# Designing a nanobody against an aspartyl protease from Adonisia turfae

The surface covered by this nanobody was built mostly from β-strands of the target, an aspartyl protease from Adonisia turfae (the sequence may be just one domain of it). Valine, leucine and proline side chains lay among polar ones there, with a few loop and helix residues completing the site.

Target sequence: MAKDSTVAVATAPVAATATGVARVPIIQRRGGTPVIAVNFNGRRYPMILDTGASHTHITRAMANDLGINVVGQASVATASNSRAVVDVGYVESISVGNITHRNLPVSIGDAVPIGLLGNDVYKNFDVILQVNSVEFRPR

Starting nanobody: EVQLQASGGGLVQAGGSLRLSCAASRSIRDFNTMGWYRQAPGKQRELVASIASGGMEIYPDSVKGRFAISRDNAENTVYLQMNSLKPEDTAVYYCNTHDDDGNDFWGQGTQVTVSS

Here is the predicted structure of the unmutated complex.
């Protein structure tokens, strides 16, 4: 177990560093893919960090919990390379480490048991995967 | 500050088509969304189509299958192709964008009138 790396990951209790670089702990892995905590409207949710996803996806349970209403639908590419029609709603606030977005559109569905954090959130950051953390560096 | 210039409105017969354009004064890659809202007299402004930074093209049921949004990042322009137009599509159409901070920017409207 790499418990010594958790000390390096367990940085300051405040996520905001003056350098604009933030380390976010990996709270688990699903099939080798990191899961991190992401703040939605002041509430924390486990999210798969999916570097292959262009947009962020939340579960129906998350949408209900957050009070997010469906405003329309989108056609999105799936892992099977077919198009899927998904419900879309807007998240008032989403943040992770030093990244914040307001009024971000997200897809809503139950294809996976937890949400997927997509490139739309970290598009302006280099994403560096470490043993026990993810580092978001401004580009 | 961003300036949004909407154009392409006009008068068209039911069943016809129009193409709206919205040119932005800076890179449209900088926005969470860019798209179109419309407002008919006595009604609230409603979403027509939006394209998100992640590539999602978002449509409410009222226009799904009839309208198509697209973008040209090199020209900083978003287009709305409107097909199979109905009299209930008559409205002023507004271009809109949201940035990462939640600020809204709105263009001047362009009138679309669909006659039967």
């Amino acid at each position: 177990m790499a418990k010594d790396s958790t000390v390096a990951v367990a940085t300051a209790p405040v996520a905001a560093t003056a350098t604009g670089v933030a380390r976010v702990p990996i709270i688990q892995r699903r099939g080798g893919t990191p899961v991190i905590a992401v703040n939605f409207n002041g509430r924390r949710y486990p999210m798969i960090l999916d570097t292959g996803a262009s947009h962020t996806h939340i579960t129906r349970a998350m949408a209900n919990d957050l009070g997010i209403n469906v405003v329309g639908q989108a056609s999105v590419a799936t892992a099977s390379n077919s198009r899927a029609v998904v419900d879309v709603g807007y998240v008032e606030s989403i943040s992770v480490g030093n990244i914040t977005h307001r009024n971000l559109p997200v897809s809503i569905g139950d294809a996976v048991p937890i949400g997927l954090l997509g490139n739309d959130v970290y598009k302006n950051f280099d994403v560096i995967l470490q043993v026990n953390s993810v580092e978001f560096r401004p580009r | 500050e961003v300036q949004l210039q909407a154009s392409g409105g006009g008068l068209v017969q039911a069943g016809g088509s129009l193409r709206l354009s919205c040119a932005a004064s800076r890179s449209i890659r900088d926005f969470n969304t860019m798209g179109w809202y419309r407002q008919a007299p006595g009604k609230q402004r409603e979403l027509v189509a939006s394209i998100a930074s992640g590539g999602m093209e978002i449509y409410p049921d009222s226009v799904k299958g009839r309208f198509a949004i697209s973008r040209d990042n090199a020209e900083n322009t978003v287009y709305l192709q409107m097909n199979s137009l109905k009299p209930e599509d008559t409205a002023v159409y507004y271009c809109n964008t949201h940035d990462d901070d939640g600020n809204d920017f709105w263009g001047q409207g362009t009138q679309v009138t669909v006659s039967s």

Residues are numbered sequentially along each chain, not by an antibody scheme. All structures and outcomes came from a prediction model's view of the interface and were not measured. Each design was compared with the best one so far, called the parent.

## Met56Thr

Replacing CDR2 Met56 with threonine made the nanobody much less likely to bind, by the model. The methionine had rested against the target's His55, Ala74, Val88, Pro105 and Val106, a largely nonpolar patch. The threonine design could not be placed with confidence, so its contacts were unknown. A short, branched side chain with a hydroxyl probably could not cover what the long, flexible methionine had. The starting sequence stayed as the parent.

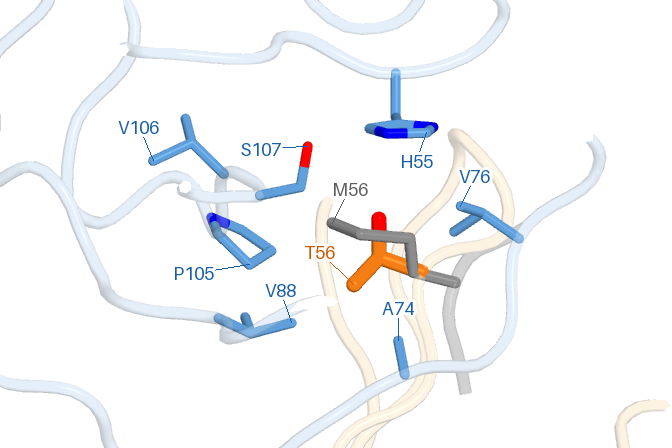
Met56Thr laid onto the parent's pose near target His55, Ala74, Val88, Pro105 and Val106, with the old side chain gray, the new one orange and the target's residues blue. Each close-up shows one of several predicted models, with close polar atoms joined by dashes; the description keeps to bonds found in a majority of the models.

## Asp100Val

With Asp100Val, in CDR3, the model judged binding more likely. The aspartate had made a hydrogen bond to target His101 and a salt bridge to target Lys123. Valine gave up both, while still leaning on His101 and keeping the main-chain hydrogen bond with target Arg102. Evidently those polar side-chain contacts were dispensable, perhaps because they did not repay the cost of stripping water from a carboxylate held so close to the backbone. This design became the parent.

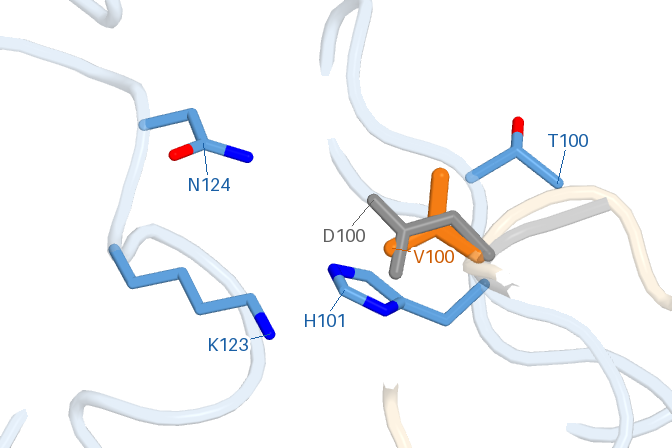
Asp100Val beside target Thr100, His101, Lys123 and Asn124.

## Gly54Ser

Gly54Ser, in CDR2, also raised the predicted likelihood of binding. The glycine backbone had donated or accepted a hydrogen bond at the target's own Ser54, whereas the new serine lay against target His55. Nearby, binder Met56 lost contact with target Val106 and Ser107 in this pose. The contacts alone did not make the gain obvious, but a small side chain may have filled space beside the histidine or steadied the loop. Serine was carried forward along with Val100.

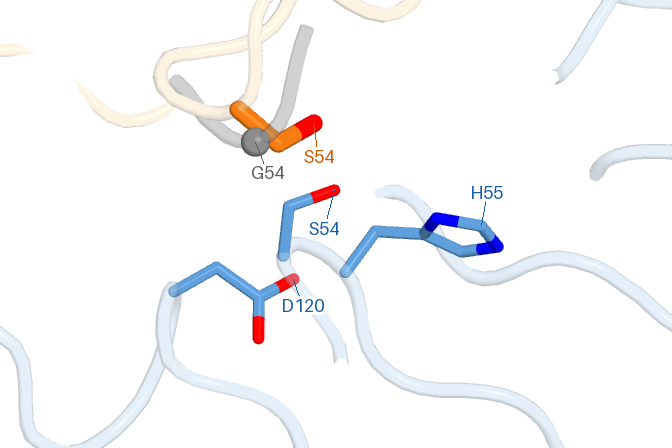
Gly54Ser with target Ser54, His55 and Asp120.

## Ser53Asn

Changing the neighbouring CDR2 residue, Ser53, to asparagine left the design about as likely to bind, by the model. Serine had only grazed target Asp120 and Lys123. Asparagine came within reach of target His101 and Leu104 as well, but engaged none of them firmly. The parent kept its serine.

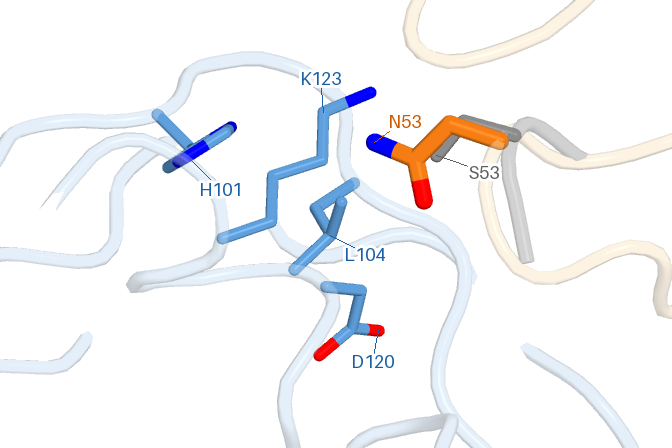
Ser53Asn among target His101, Leu104, Asp120 and Lys123.

## Arg29Asp/Thr33Asp

Two CDR1 changes made together, Arg29Asp/Thr33Asp, gave a design that the model rated more likely to bind. Binder residue 29 made the same hydrogen bond to target Lys123 before and after, using its backbone. At position 33, aspartate retained the threonine's contacts with target Tyr90 and Pro105 and added a hydrogen bond to the tyrosine.

That bond was a plausible source of the gain, since a tyrosine hydroxyl is a good donor to a carboxylate. Exchanging a positive charge for a negative one near Lys123 could also have helped. Neither change was tested alone, and both passed into the new parent.

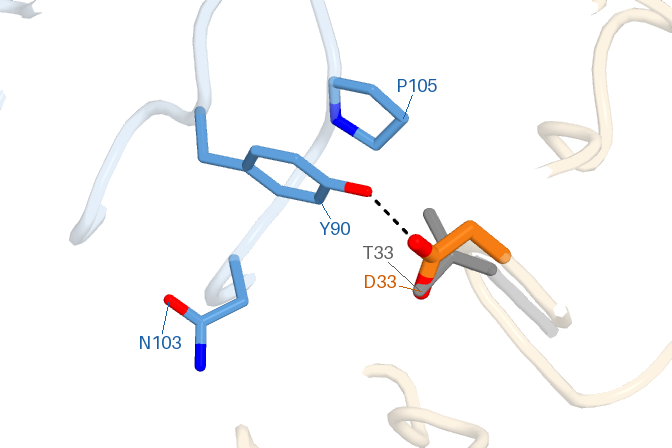
Thr33Asp, from the Arg29Asp/Thr33Asp design, beside target Tyr90, Asn103 and Pro105.

## Ser54Asp

Aspartate in place of the binder's Ser54 made binding far less likely in the prediction. Where serine had simply rested on target His55, aspartate hydrogen-bonded to both that residue and target Ser54, and binder Ser50 gained a bond to target Tyr90. However, binder Met56 came away from target Pro105. The carboxylate may have disturbed the seating of CDR2, or been unwelcome near target Asp120. Additional hydrogen bonds were no guarantee of a better interface, and the change was discarded.

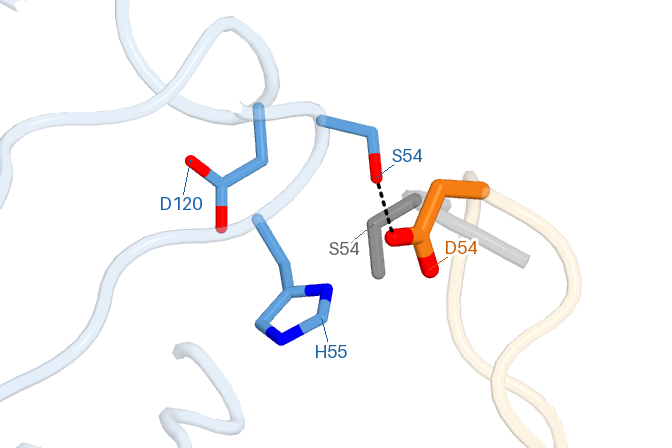
Ser54Asp with target Ser54, His55 and Asp120.

## Ser53Asn revisited

Ser53Asn, now made in the parent carrying both CDR1 aspartates, again left the modelled chance of binding essentially unchanged. This time asparagine settled against target Asp120, which serine had only skirted along with Lys123. The closer contact brought no evident benefit, and Ser53 stayed.

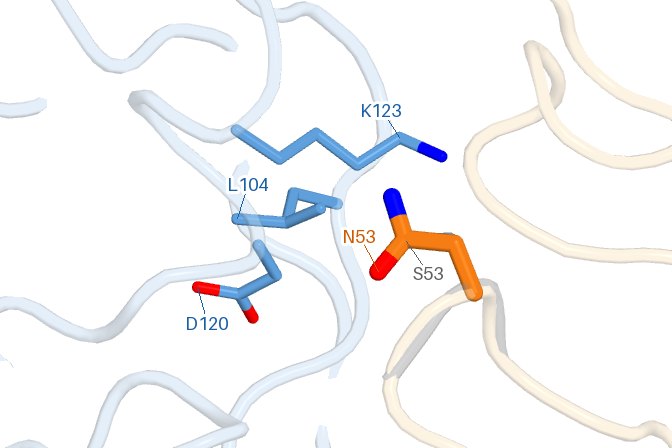
Ser53Asn near target Leu104, Asp120 and Lys123.

## Gly102Glu

The model found Gly102Glu, in CDR3, neither more nor less likely to bind than the parent. Glycine had sat at the fringe of target Arg102 and Asn103. Glutamate lay against the arginine but formed no salt bridge, despite the complementary charges. Water probably competed well for both side chains at this edge of the site. The change was not kept.

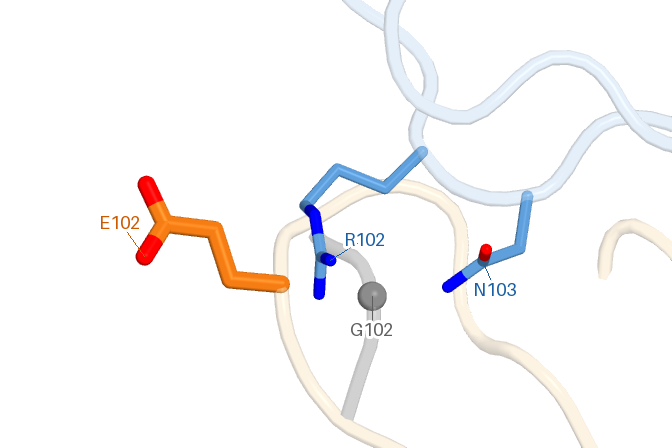
Gly102Glu next to target Arg102 and Asn103.

## Phe31Tyr/Ser54Thr

Combining Phe31Tyr in CDR1 with Ser54Thr in CDR2 lowered the predicted likelihood of binding. Either aromatic ring at position 31 made only glancing contact with target Lys123. Threonine kept the serine's contact with target His55 and also pressed on target Ser54, while binder Ser53 picked up a hydrogen bond to Lys123. The extra methyl group may have crowded the loop, but an effect of the tyrosine could not be excluded. Both changes were dropped.

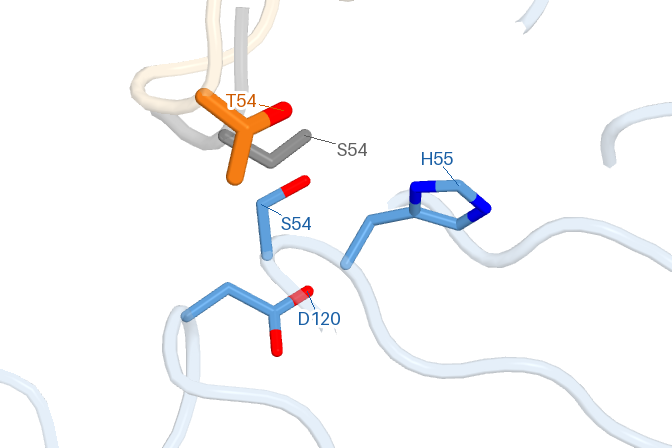
Ser54Thr, from the Phe31Tyr/Ser54Thr design, with target Ser54, His55 and Asp120.

## Asp101Glu

After Asp101Glu, in CDR3, binding was about as likely as before, by the model. Both acids had only marginal contact with target Arg102, so lengthening the side chain by a methylene found no new partner. The parent was retained.

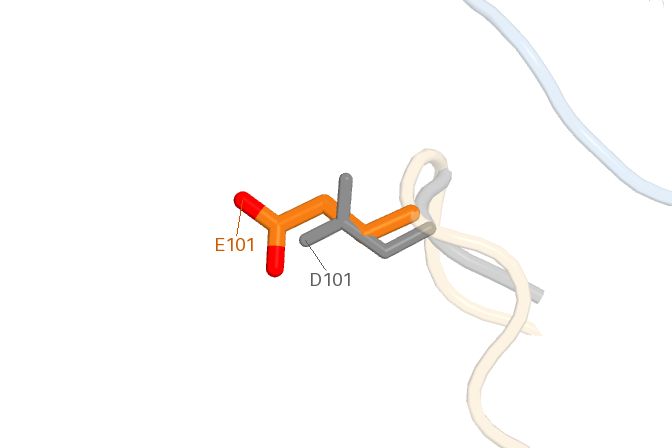
Asp101Glu, with no target residue close enough to be drawn.

## Asn32Gln/Val100His

The pair Asn32Gln/Val100His was predicted to be less likely to bind. In CDR1, glutamine preserved the asparagine's hydrogen bonds to target His101 and the backbone of target Arg102, as well as its contact with Leu104, and it lay more closely against His101. In CDR3, histidine matched the valine's contact with His101 and its main-chain bond to Arg102.

No lost contact accounted for the decline. Two larger side chains meeting at the same target histidine may have strained the fit, though neither could be blamed individually. The parent kept Asn32 and Val100.

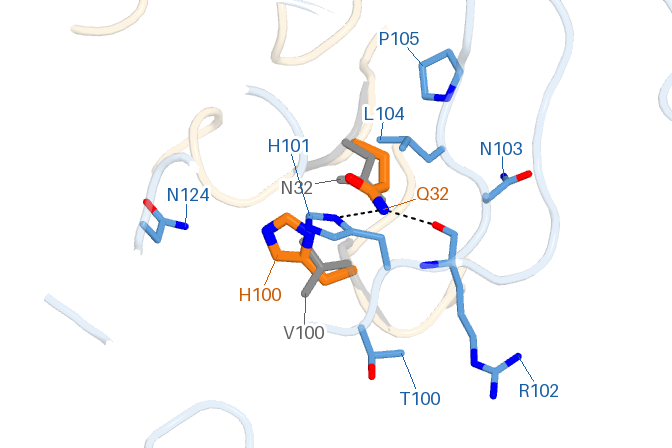
Asn32Gln/Val100His along target His101, Arg102, Asn103 and Leu104.

## Asp101Tyr

Tyrosine at the binder's position 101, the change Asp101Tyr, made no real difference to the computed likelihood of binding. Like aspartate, it scarcely reached target Arg102. With both a longer acid and a neutral ring tolerated, this side chain seemed to lie outside the working interface. Aspartate remained.

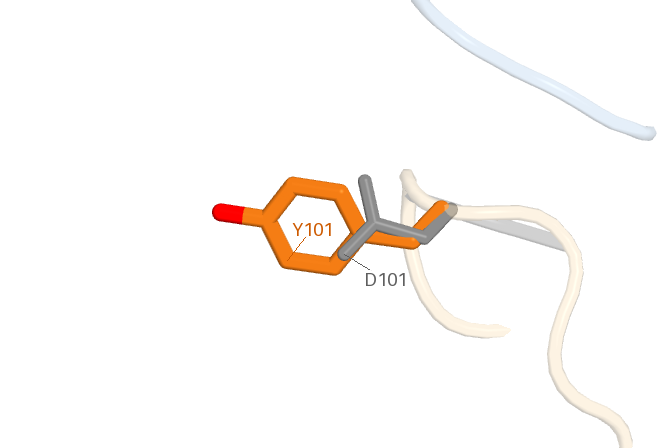
Asp101Tyr, with no target residue near enough to appear.

## Ile58Leu

Ile58Leu, in CDR2, left the nanobody much less likely to bind, according to the model. Isoleucine had fitted against target Gly72, Val88 and Pro105. Leucine kept Gly72 and Val88 and reached Val71, Gln73 and Tyr90, but lost the proline. The binder's framework Leu47 also parted from target Val71, while binder Ser53 gained a hydrogen bond to target Lys123 and binder Ser54 touched target Ser54.

Since the two side chains are isomers, shape was the likely cause. Moving the branch one carbon outward appeared to rearrange the nonpolar centre of the interface, and the new contacts did not compensate. Isoleucine was kept.

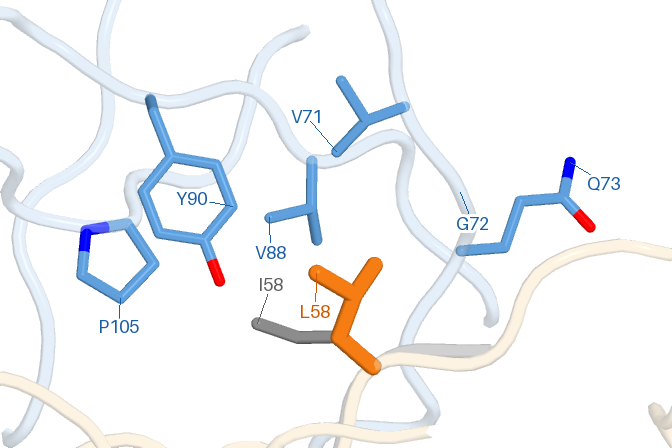
Ile58Leu among target Val71, Gly72, Gln73, Val88, Tyr90 and Pro105.

## Gly102Gln

For Gly102Gln, the predicted chance of binding was level with the parent's. Glutamine rested on target Arg102, where glycine had only brushed that residue and Asn103. The neutral amide thus behaved like the earlier glutamate, suggesting that charge mattered little at this CDR3 position. It was not adopted.

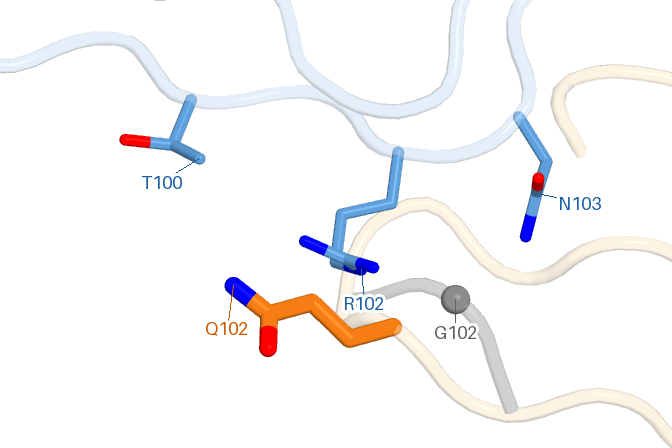
Gly102Gln near target Thr100, Arg102 and Asn103.

## Ser54Glu/Gly102Leu

By the model, Ser54Glu/Gly102Leu made binding less likely. Glutamate gave up the serine's contact with target His55, lying instead against target Ser54 and Asp120 and hydrogen-bonding to Asn119. Leucine, like the glycine before it, hardly met target Arg102. Elsewhere, binder Ser53 bonded to target Lys123 and binder His98 touched target Tyr90.

Position 54 was the likelier cause, because it now put one acid against another and binder position 102 had tolerated other side chains, but the pair did not prove this. Neither change was carried forward.

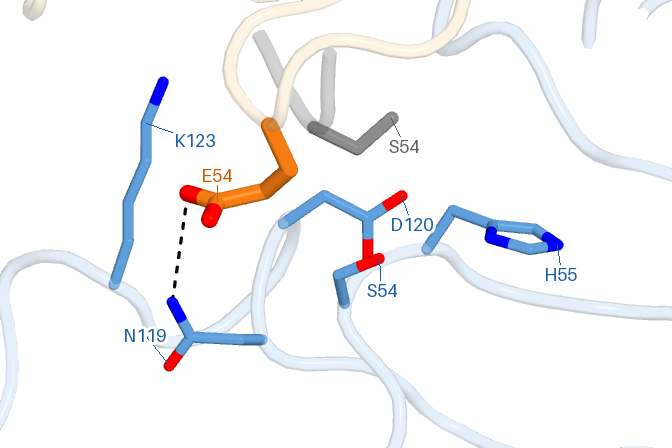
Ser54Glu, from the Ser54Glu/Gly102Leu design, with target Ser54, His55, Asn119, Asp120 and Lys123.

## Val100Glu

Val100Glu was about as likely to bind as the parent, in the model's estimate. Glutamate drew back from target His101 and lost the valine's main-chain bond with target Arg102. The contacts around it shifted too: binder Asp29 lost its bond to target Lys123, while binder Asp30 met that lysine, binder Ser54 met target Ser54, and binder His98 met target Tyr90.

These gains and losses may have balanced. The result also argued against reading the earlier Asp100Val gain as a simple dislike of negative charge, since the longer acid was tolerated. Valine stayed.

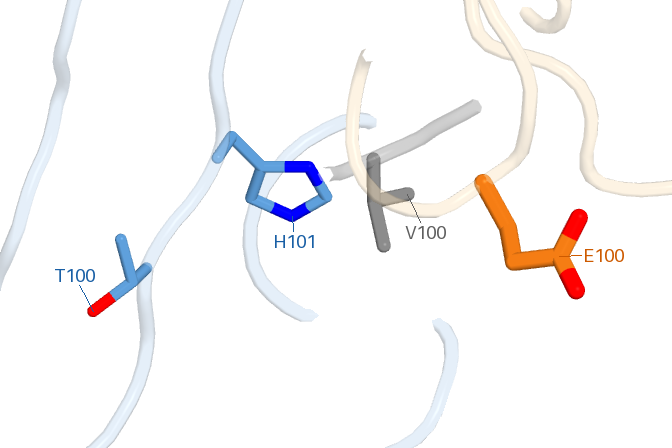
Val100Glu beside target Thr100 and His101.

## Glu57Lys

Reversing a CDR2 charge with Glu57Lys did not appreciably alter the predicted likelihood of binding. Both side chains only skimmed target Gln73, Ala74 and Ser75. Although flanked by the binder's sensitive Met56 and Ile58, this residue probably faced solvent, as alternate residues of an extended chain often do. The parent was unchanged.

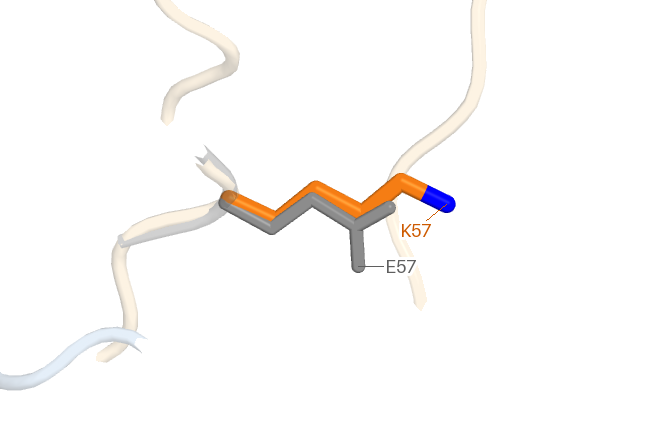
Glu57Lys, with no target residue within drawing range.

## The resulting nanobody

The best design overall carried Arg29Asp/Thr33Asp/Gly54Ser/Asp100Val. The model placed it confidently and rated it far more likely to bind than the starting nanobody.

Final sequence: EVQLQASGGGLVQAGGSLRLSCAASRSIDDFNDMGWYRQAPGKQRELVASIASSGMEIYPDSVKGRFAISRDNAENTVYLQMNSLKPEDTAVYYCNTHDVDGNDFWGQGTQVTVSS

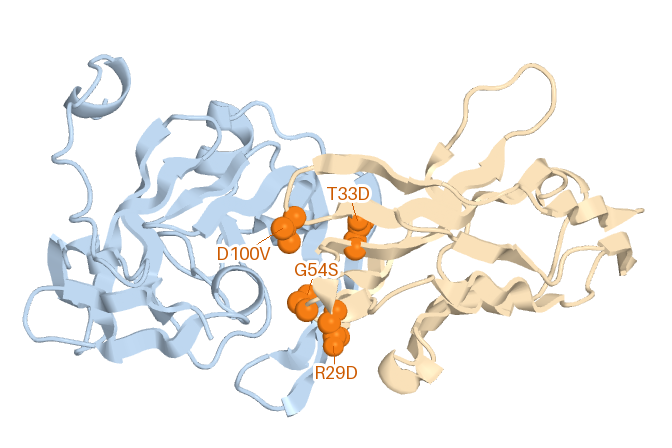
The whole final complex, with the target pale blue, the nanobody pale orange and the side chains that differ from the start as orange spheres.

## What this target wants from a binder

The predictions favored a closely fitted nonpolar centre supplied by CDR2. Binder Met56 covered target His55, Ala74, Val76, Val88, Pro105 and Val106, and binder Ile58 fitted against target Gly72, Val88 and Pro105. The first appeared to need a long, flexible hydrophobic side chain and the second the particular branching of isoleucine. The binder's Ala52 on target Pro105 and Leu47 on target Val71 extended this patch.

Polar contacts surrounded it, some never tested by a change. Binder Tyr59, through its backbone, and Lys64 bonded to target Gln73, and binder His98 rested on target Asn103. Binder Asn32 bonded to target His101 and the Arg102 backbone. The predictions preferred the CDR1 aspartates at 29 and 33 as a pair, one backbone-bonded to target Lys123 and the other bonded to target Tyr90. They also favored a small, neutral serine at binder position 54, beside target His55, and valine over aspartate at binder position 100, where glutamate did about as well as valine.

The changes to avoid, by the model, were threonine at 56, leucine at 58, aspartate and possibly anything else larger than serine at 54, and enlarging 32 and 100 together. The single changes tried at binder positions 53, 57, 101 and 102 made little predicted difference. Across the run, the predictions favored keeping the fit around target Val88 and Pro105 over adding contacts at the rim.